# Side chain by side chain: a nanobody against a bacterial nucleotidyl transferase domain

The target is a bacterial polymerase nucleotidyl transferase domain-containing protein.

Target sequence: MSKQKILEQLKKYKEQNSFKYGINALGIFGSVARGQEKPDSDIDIFVKTETPNPFLAVHIKEDLEKLFLTHVDIVRIRENMSTYLKNRIDQEGIYVR

Starting nanobody, numbered sequentially rather than by an antibody scheme: QVQLQESGGGLVQPGGSLRLSCAASGFAFSDYDMNWVRQAPGEGREWVSSISPNGKEKYYADSVKGRFTIARDNVKNTLYLLMDSLKSDDTAVYYCARFDETFSNRRPSLGSWGQGTQVTVSS

Every structure and binding effect described here is computed, not measured.

## CDR1 and the target's arginines

The first trial is Asp31Glu + Asp33Ile, and this variant is predicted to perform worse than the starting design, which remains the running best. The binder's Asp33 forms salt bridges with target Arg76 and Arg78 and a hydrogen bond to target Asn80. Isoleucine can do neither, and only grazes the surface. Residue 31 skims Asn80 as either aspartate or glutamate, so position 33 is the likelier cause, though the pair does not separate the two.

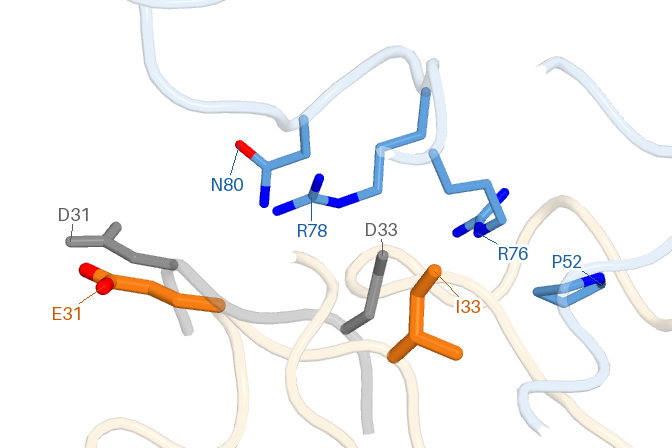
Asp31Glu + Asp33Ile, with old side chains in gray, new ones in orange, and target Pro52, Arg76, Arg78 and Asn80 in blue. Dashes in these pictures mark polar contacts in a single prediction; the text follows the consensus of the predictions, so the two can differ.

## CDR3 and its CDR2 neighbors

Tyr59Phe + Glu101Val reduces predicted binding relative to the running best. Phenylalanine rests against target Pro52 just as tyrosine does. The bigger change is in CDR3, where Glu101 hydrogen-bonds to the backbone and side chain of target Ser82 and lies against target Leu85. Valine trades all this for a nonpolar contact with target Arg78, which may account for the loss.

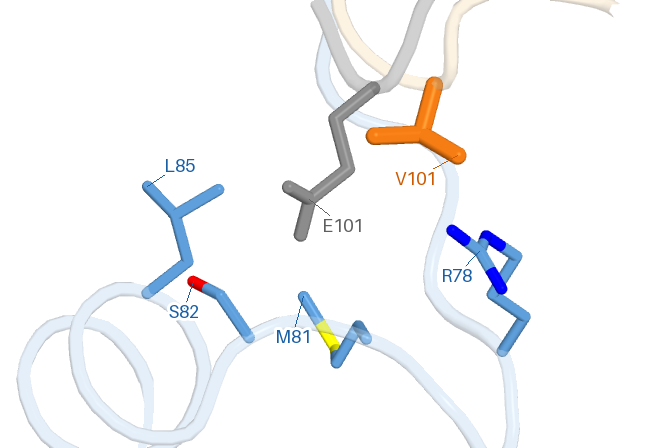
Glu101Val beside target Arg78, Met81, Ser82 and Leu85.

If the binder undergoes Thr102Ala, the complex is expected to form about as readily as with the running best. Threonine sits against Asp73 and Val75 on a target strand, while the smaller alanine hardly reaches that strand. Nearby, the binder's Asn105 loses hydrogen bonds and its Ser104 gains contacts, so the changes may offset each other. Thr102 stays.

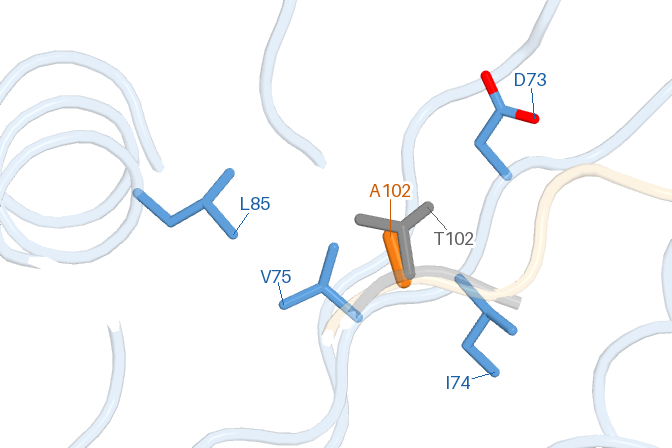
Thr102Ala with target Asp73, Ile74, Val75 and Leu85.

Modelled binding after Glu101Asp remains comparable to the running best. The shorter acid keeps the hydrogen bond to the backbone of target Ser82 but loses the one to its side chain. It adds a salt bridge to target Arg78, contact with Met81 and a backbone hydrogen bond with Arg76, while the binder's Asp33 loses its bridge to Arg76. The exchange appears even, and glutamate is retained.

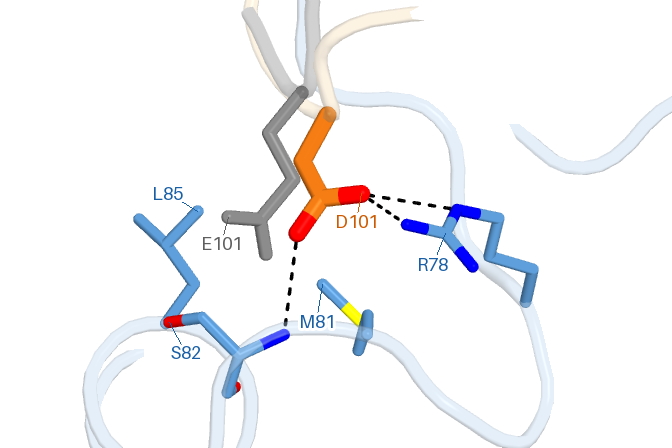
Glu101Asp among target Arg78, Met81, Ser82 and Leu85.

Relative to the running best, Pro53Asn in CDR2 makes the predicted interaction stronger. Both residues lean on target Asn80, and Asp33 of the binder loses its salt bridge to target Arg76, so the contacts do not explain the gain. Proline restricts the backbone, and replacing it may let the loop settle more comfortably. This variant becomes the running best.

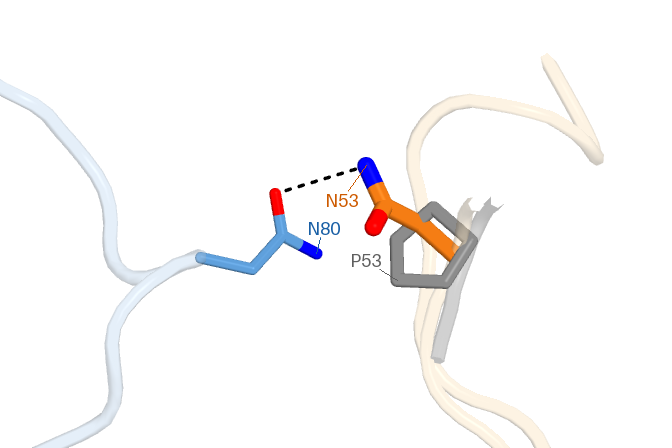
Pro53Asn next to target Asn80.

Against the running best, Lys58Arg likely ties on predicted binding. Neither side chain at this CDR2 position keeps up any contact with the target, and both carry a positive charge, so the interface has little to respond to. The mutation is not carried forward.

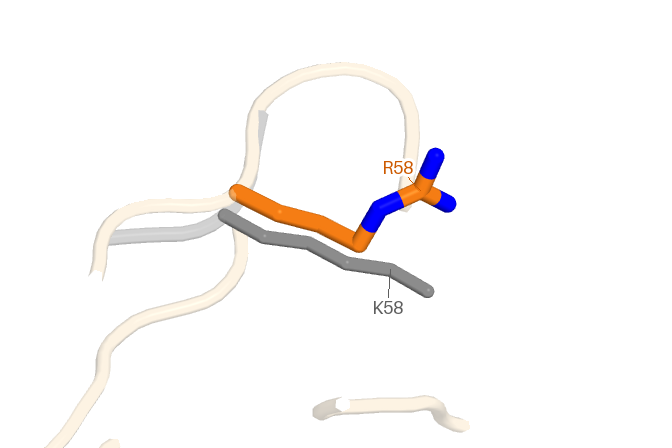
Lys58Arg, with no target residue near enough to be drawn.

The Glu101Val variant is predicted to perform far worse than the running best. In this background, Glu101 has a salt bridge to target Arg78 as well as its hydrogen bonds to Ser82. Valine makes only glancing contacts, and the backbone of the binder's Asp31 loses a hydrogen bond to target Asn80. With the mutation now isolated, the inference is firmer: a site offering a positive charge and hydrogen bond donors suits a carboxylate much better than a hydrocarbon.

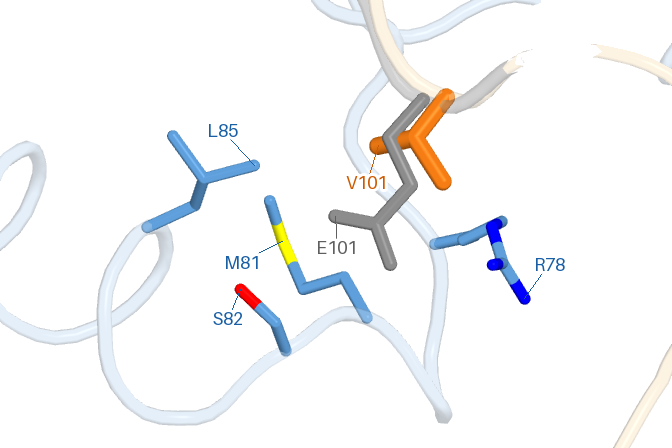
Glu101Val with target Arg78, Met81, Ser82 and Leu85.

## Around the target's Pro52 and Asn80 loops

Tyr59Val sharply reduces computed binding relative to the running best. The tyrosine in CDR2 lies against target Pro52, a familiar pairing of an aromatic face with a proline ring. With valine, the binder cannot be placed reliably on the target, so there are no new contacts to interpret. A short, branched side chain plausibly cannot replace the ring's broad surface.

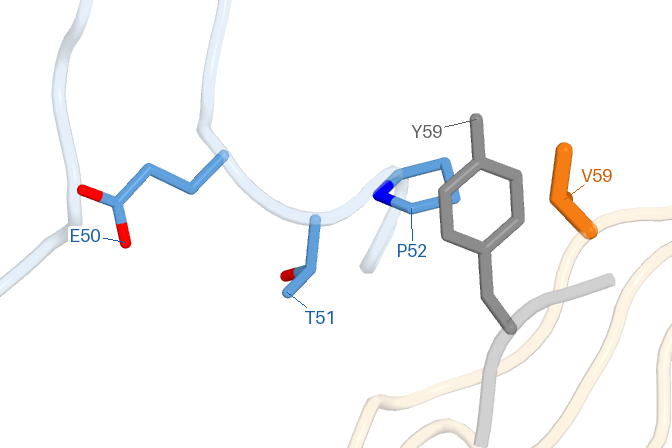
Tyr59Val near target Glu50, Thr51 and Pro52.

With Phe99Tyr in CDR3, the complex is expected to form less readily than with the running best. Phenylalanine touches target Pro54, whereas tyrosine meets target Arg78 instead. The binder's Asp31, Thr102 and Leu110 also lose contacts with target Asn80, Val75 and Phe55, respectively. Making room for the added hydroxyl seems to disturb the fit well beyond one residue.

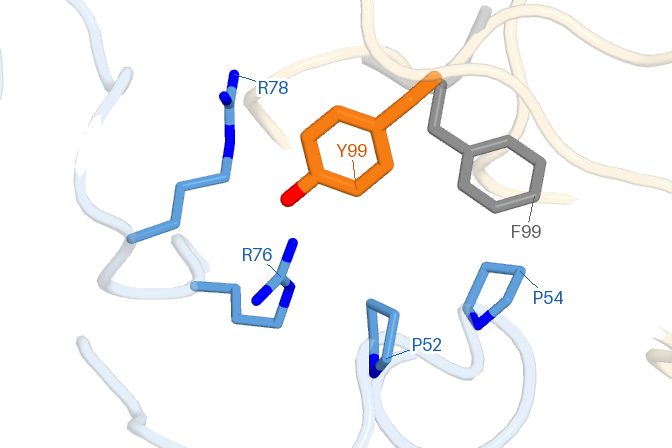
Phe99Tyr among target Pro52, Pro54, Arg76 and Arg78.

After Asn53Asp in the binder's CDR2, predicted binding deteriorates from that of the running best. Aspartate turns a simple contact with target Asn80 into a hydrogen bond, but the binder's Asp31 loses its own backbone bond to that residue, and its Ser50 leaves target Pro52. The new hydrogen bond may simply cost more than it returns.

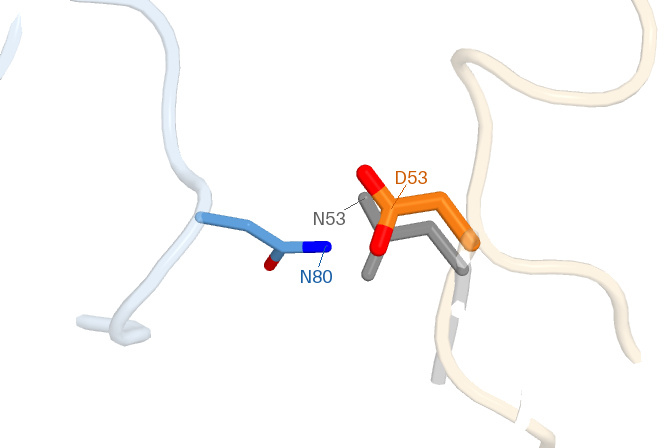
The binder's Asn53Asp beside target Asn80.

## Along the target strand and its flanking surfaces

Relative to the running best, Asn53Ala + Phe103Val makes the modelled interaction stronger. Alanine only brushes target Asn80. In CDR3, valine keeps the backbone hydrogen bond with target Ile74, but sits against Val58 of a target helix, where phenylalanine touches Pro54, Ala57 and Ile74. The binder's Asp100 and Glu101 gain backbone hydrogen bonds with target Arg76, suggesting that CDR3 lies closer along the strand. This trial cannot divide the credit, and both mutations enter the running best.

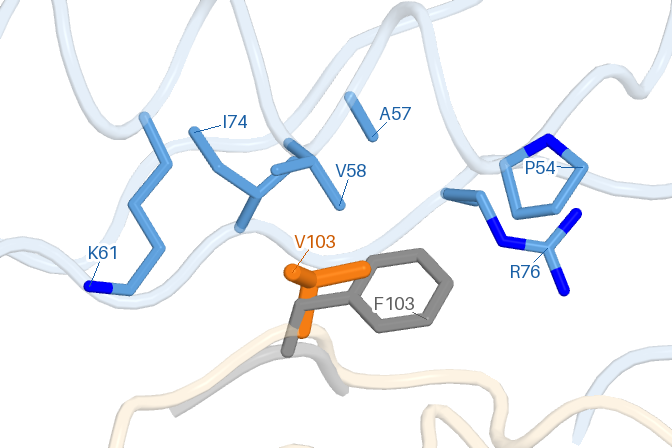
Phe103Val with target Pro54, Ala57, Val58, Lys61, Ile74 and Arg76.

Against this running best, Glu101Asp likely wins on predicted binding. Aspartate preserves the salt bridge to target Arg78, the backbone bonds with Arg76 and Ser82, and the contacts with Met81 and Leu85. It gives up the Ser82 side chain, while the binder's Val103 gains contact with Arg76. The same mutation ties in the starting design, so the shorter acid may pay off only with the loop seated as it is here. Asp101 is carried forward.

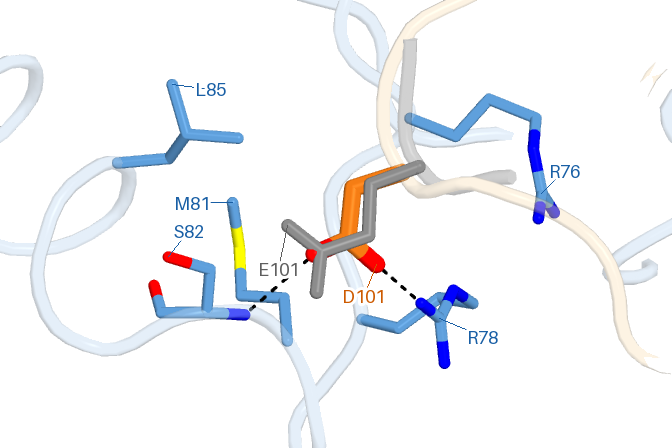
Glu101Asp beside target Arg76, Arg78, Met81, Ser82 and Leu85.

The Phe99Leu + Asp101Ser variant is computed to perform far worse than the running best. Leucine still meets target Pro54. Serine keeps the backbone pairing with target Arg76 but loses the salt bridge to Arg78 and the bond to Ser82, and the binder's Asp100 and Val103 both let go of Arg76. Losing the acid would fit the Glu101Val result, although leucine may share the blame.

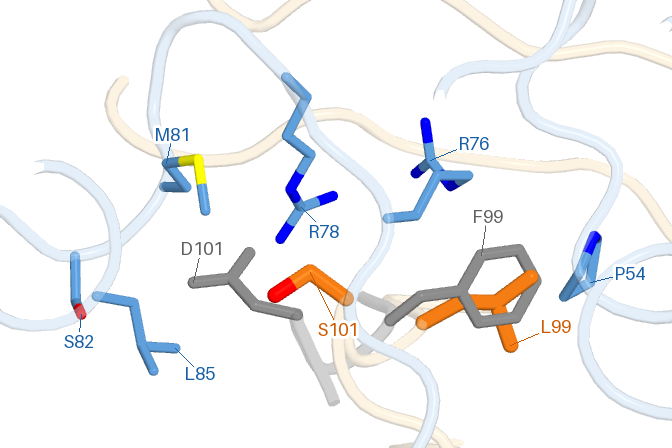
Phe99Leu + Asp101Ser with target Pro54, Arg76, Arg78, Met81, Ser82 and Leu85.

Asn105Lys does essentially nothing to predicted binding relative to the running best. This CDR3 asparagine hydrogen-bonds to target Lys61 and His71. The longer lysine instead lies along His71 and reaches target Asp42 for a salt bridge. One set of polar contacts appears to be worth about as much as the other, and Asn105 stays.

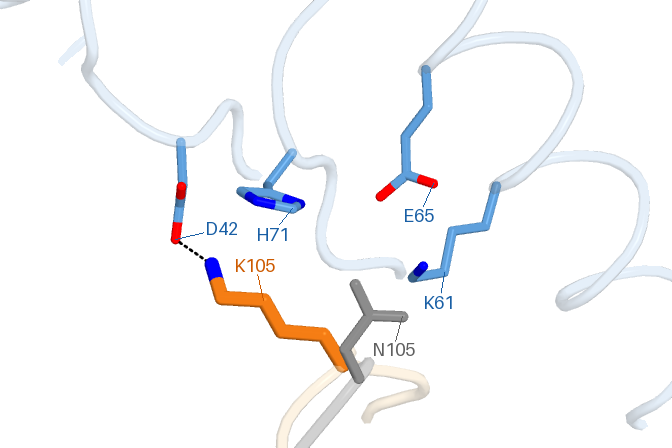
Asn105Lys among target Asp42, Lys61, Glu65 and His71.

If the binder undergoes Asp33Thr in CDR1, the complex is expected to form less readily than with the running best. Aspartate holds a salt bridge to target Arg78 and a hydrogen bond to Asn80, while threonine scarcely reaches the arginine. Threonine is polar but uncharged, so this single mutation suggests that polarity alone is not enough here.

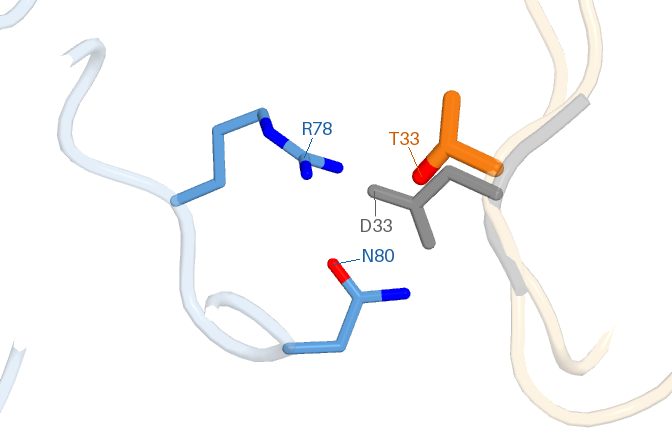
Asp33Thr near target Arg78 and Asn80.

After Val103Phe, modelled binding falls far below that of the running best. The ring returns to target Pro54 and Ala57, keeping the contact with Arg76 and the backbone bond with Ile74 but giving up Val58. The binder's Leu110 also loses Val58, and its Asp33 loses the hydrogen bond to target Asn80. This reversal isolates position 103: in this background valine is strongly preferred, perhaps because the bulkier ring pushes other contacts out of place.

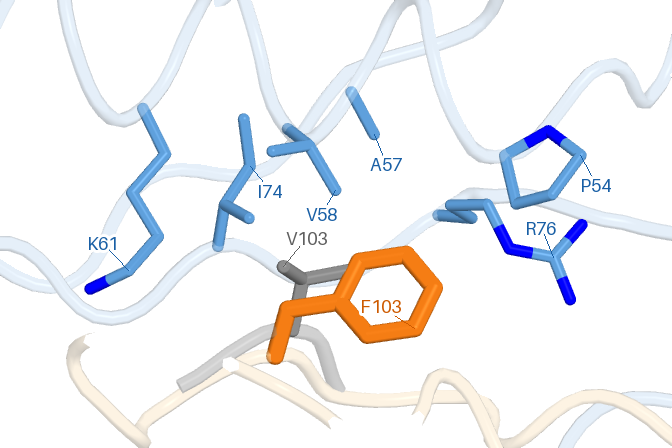
Val103Phe with target Pro54, Ala57, Val58, Lys61, Ile74 and Arg76.

## The whole interface

The best design overall is Pro53Ala + Glu101Asp + Phe103Val. It is predicted to bind far better than the starting nanobody, and its interface is modelled with confidence.

Its sequence: QVQLQESGGGLVQPGGSLRLSCAASGFAFSDYDMNWVRQAPGEGREWVSSISANGKEKYYADSVKGRFTIARDNVKNTLYLLMDSLKSDDTAVYYCARFDDTVSNRRPSLGSWGQGTQVTVSS

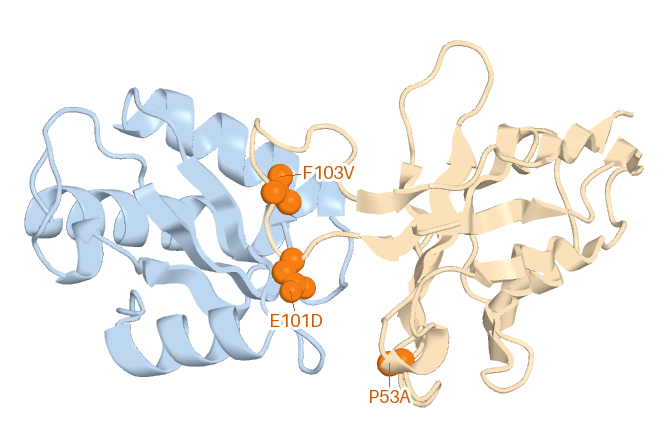
The final complex, with the target in pale blue, the binder in pale orange, and side chains that differ from the start as orange spheres.

The predictions favor acidic side chains at binder positions 33 and 101, both facing target Arg78. Every variant that removes either charge fares worse. At 101, aspartate matches or beats glutamate, depending on the rest of the binder.

They also favor a CDR3 whose backbone pairs with target Ile74 and Arg76, with a compact valine at 103 against target Val58. Beside it, the binder's Tyr59 and Phe99 cover target Pro52 and Pro54. Framework residues Val37, Arg45 and Trp47 join Leu110 of CDR3 around target Phe55, although no trial varies them.

Binder positions 58, 102 and 105 tolerate the substitutions tried. At binder position 53, asparagine outranks proline and aspartate, while alanine is tested only alongside Val103. For predicted binding, the changes to avoid are neutralizing either acid, shrinking Tyr59 to valine, adding a hydroxyl to Phe99 and putting a bulky phenylalanine at 103.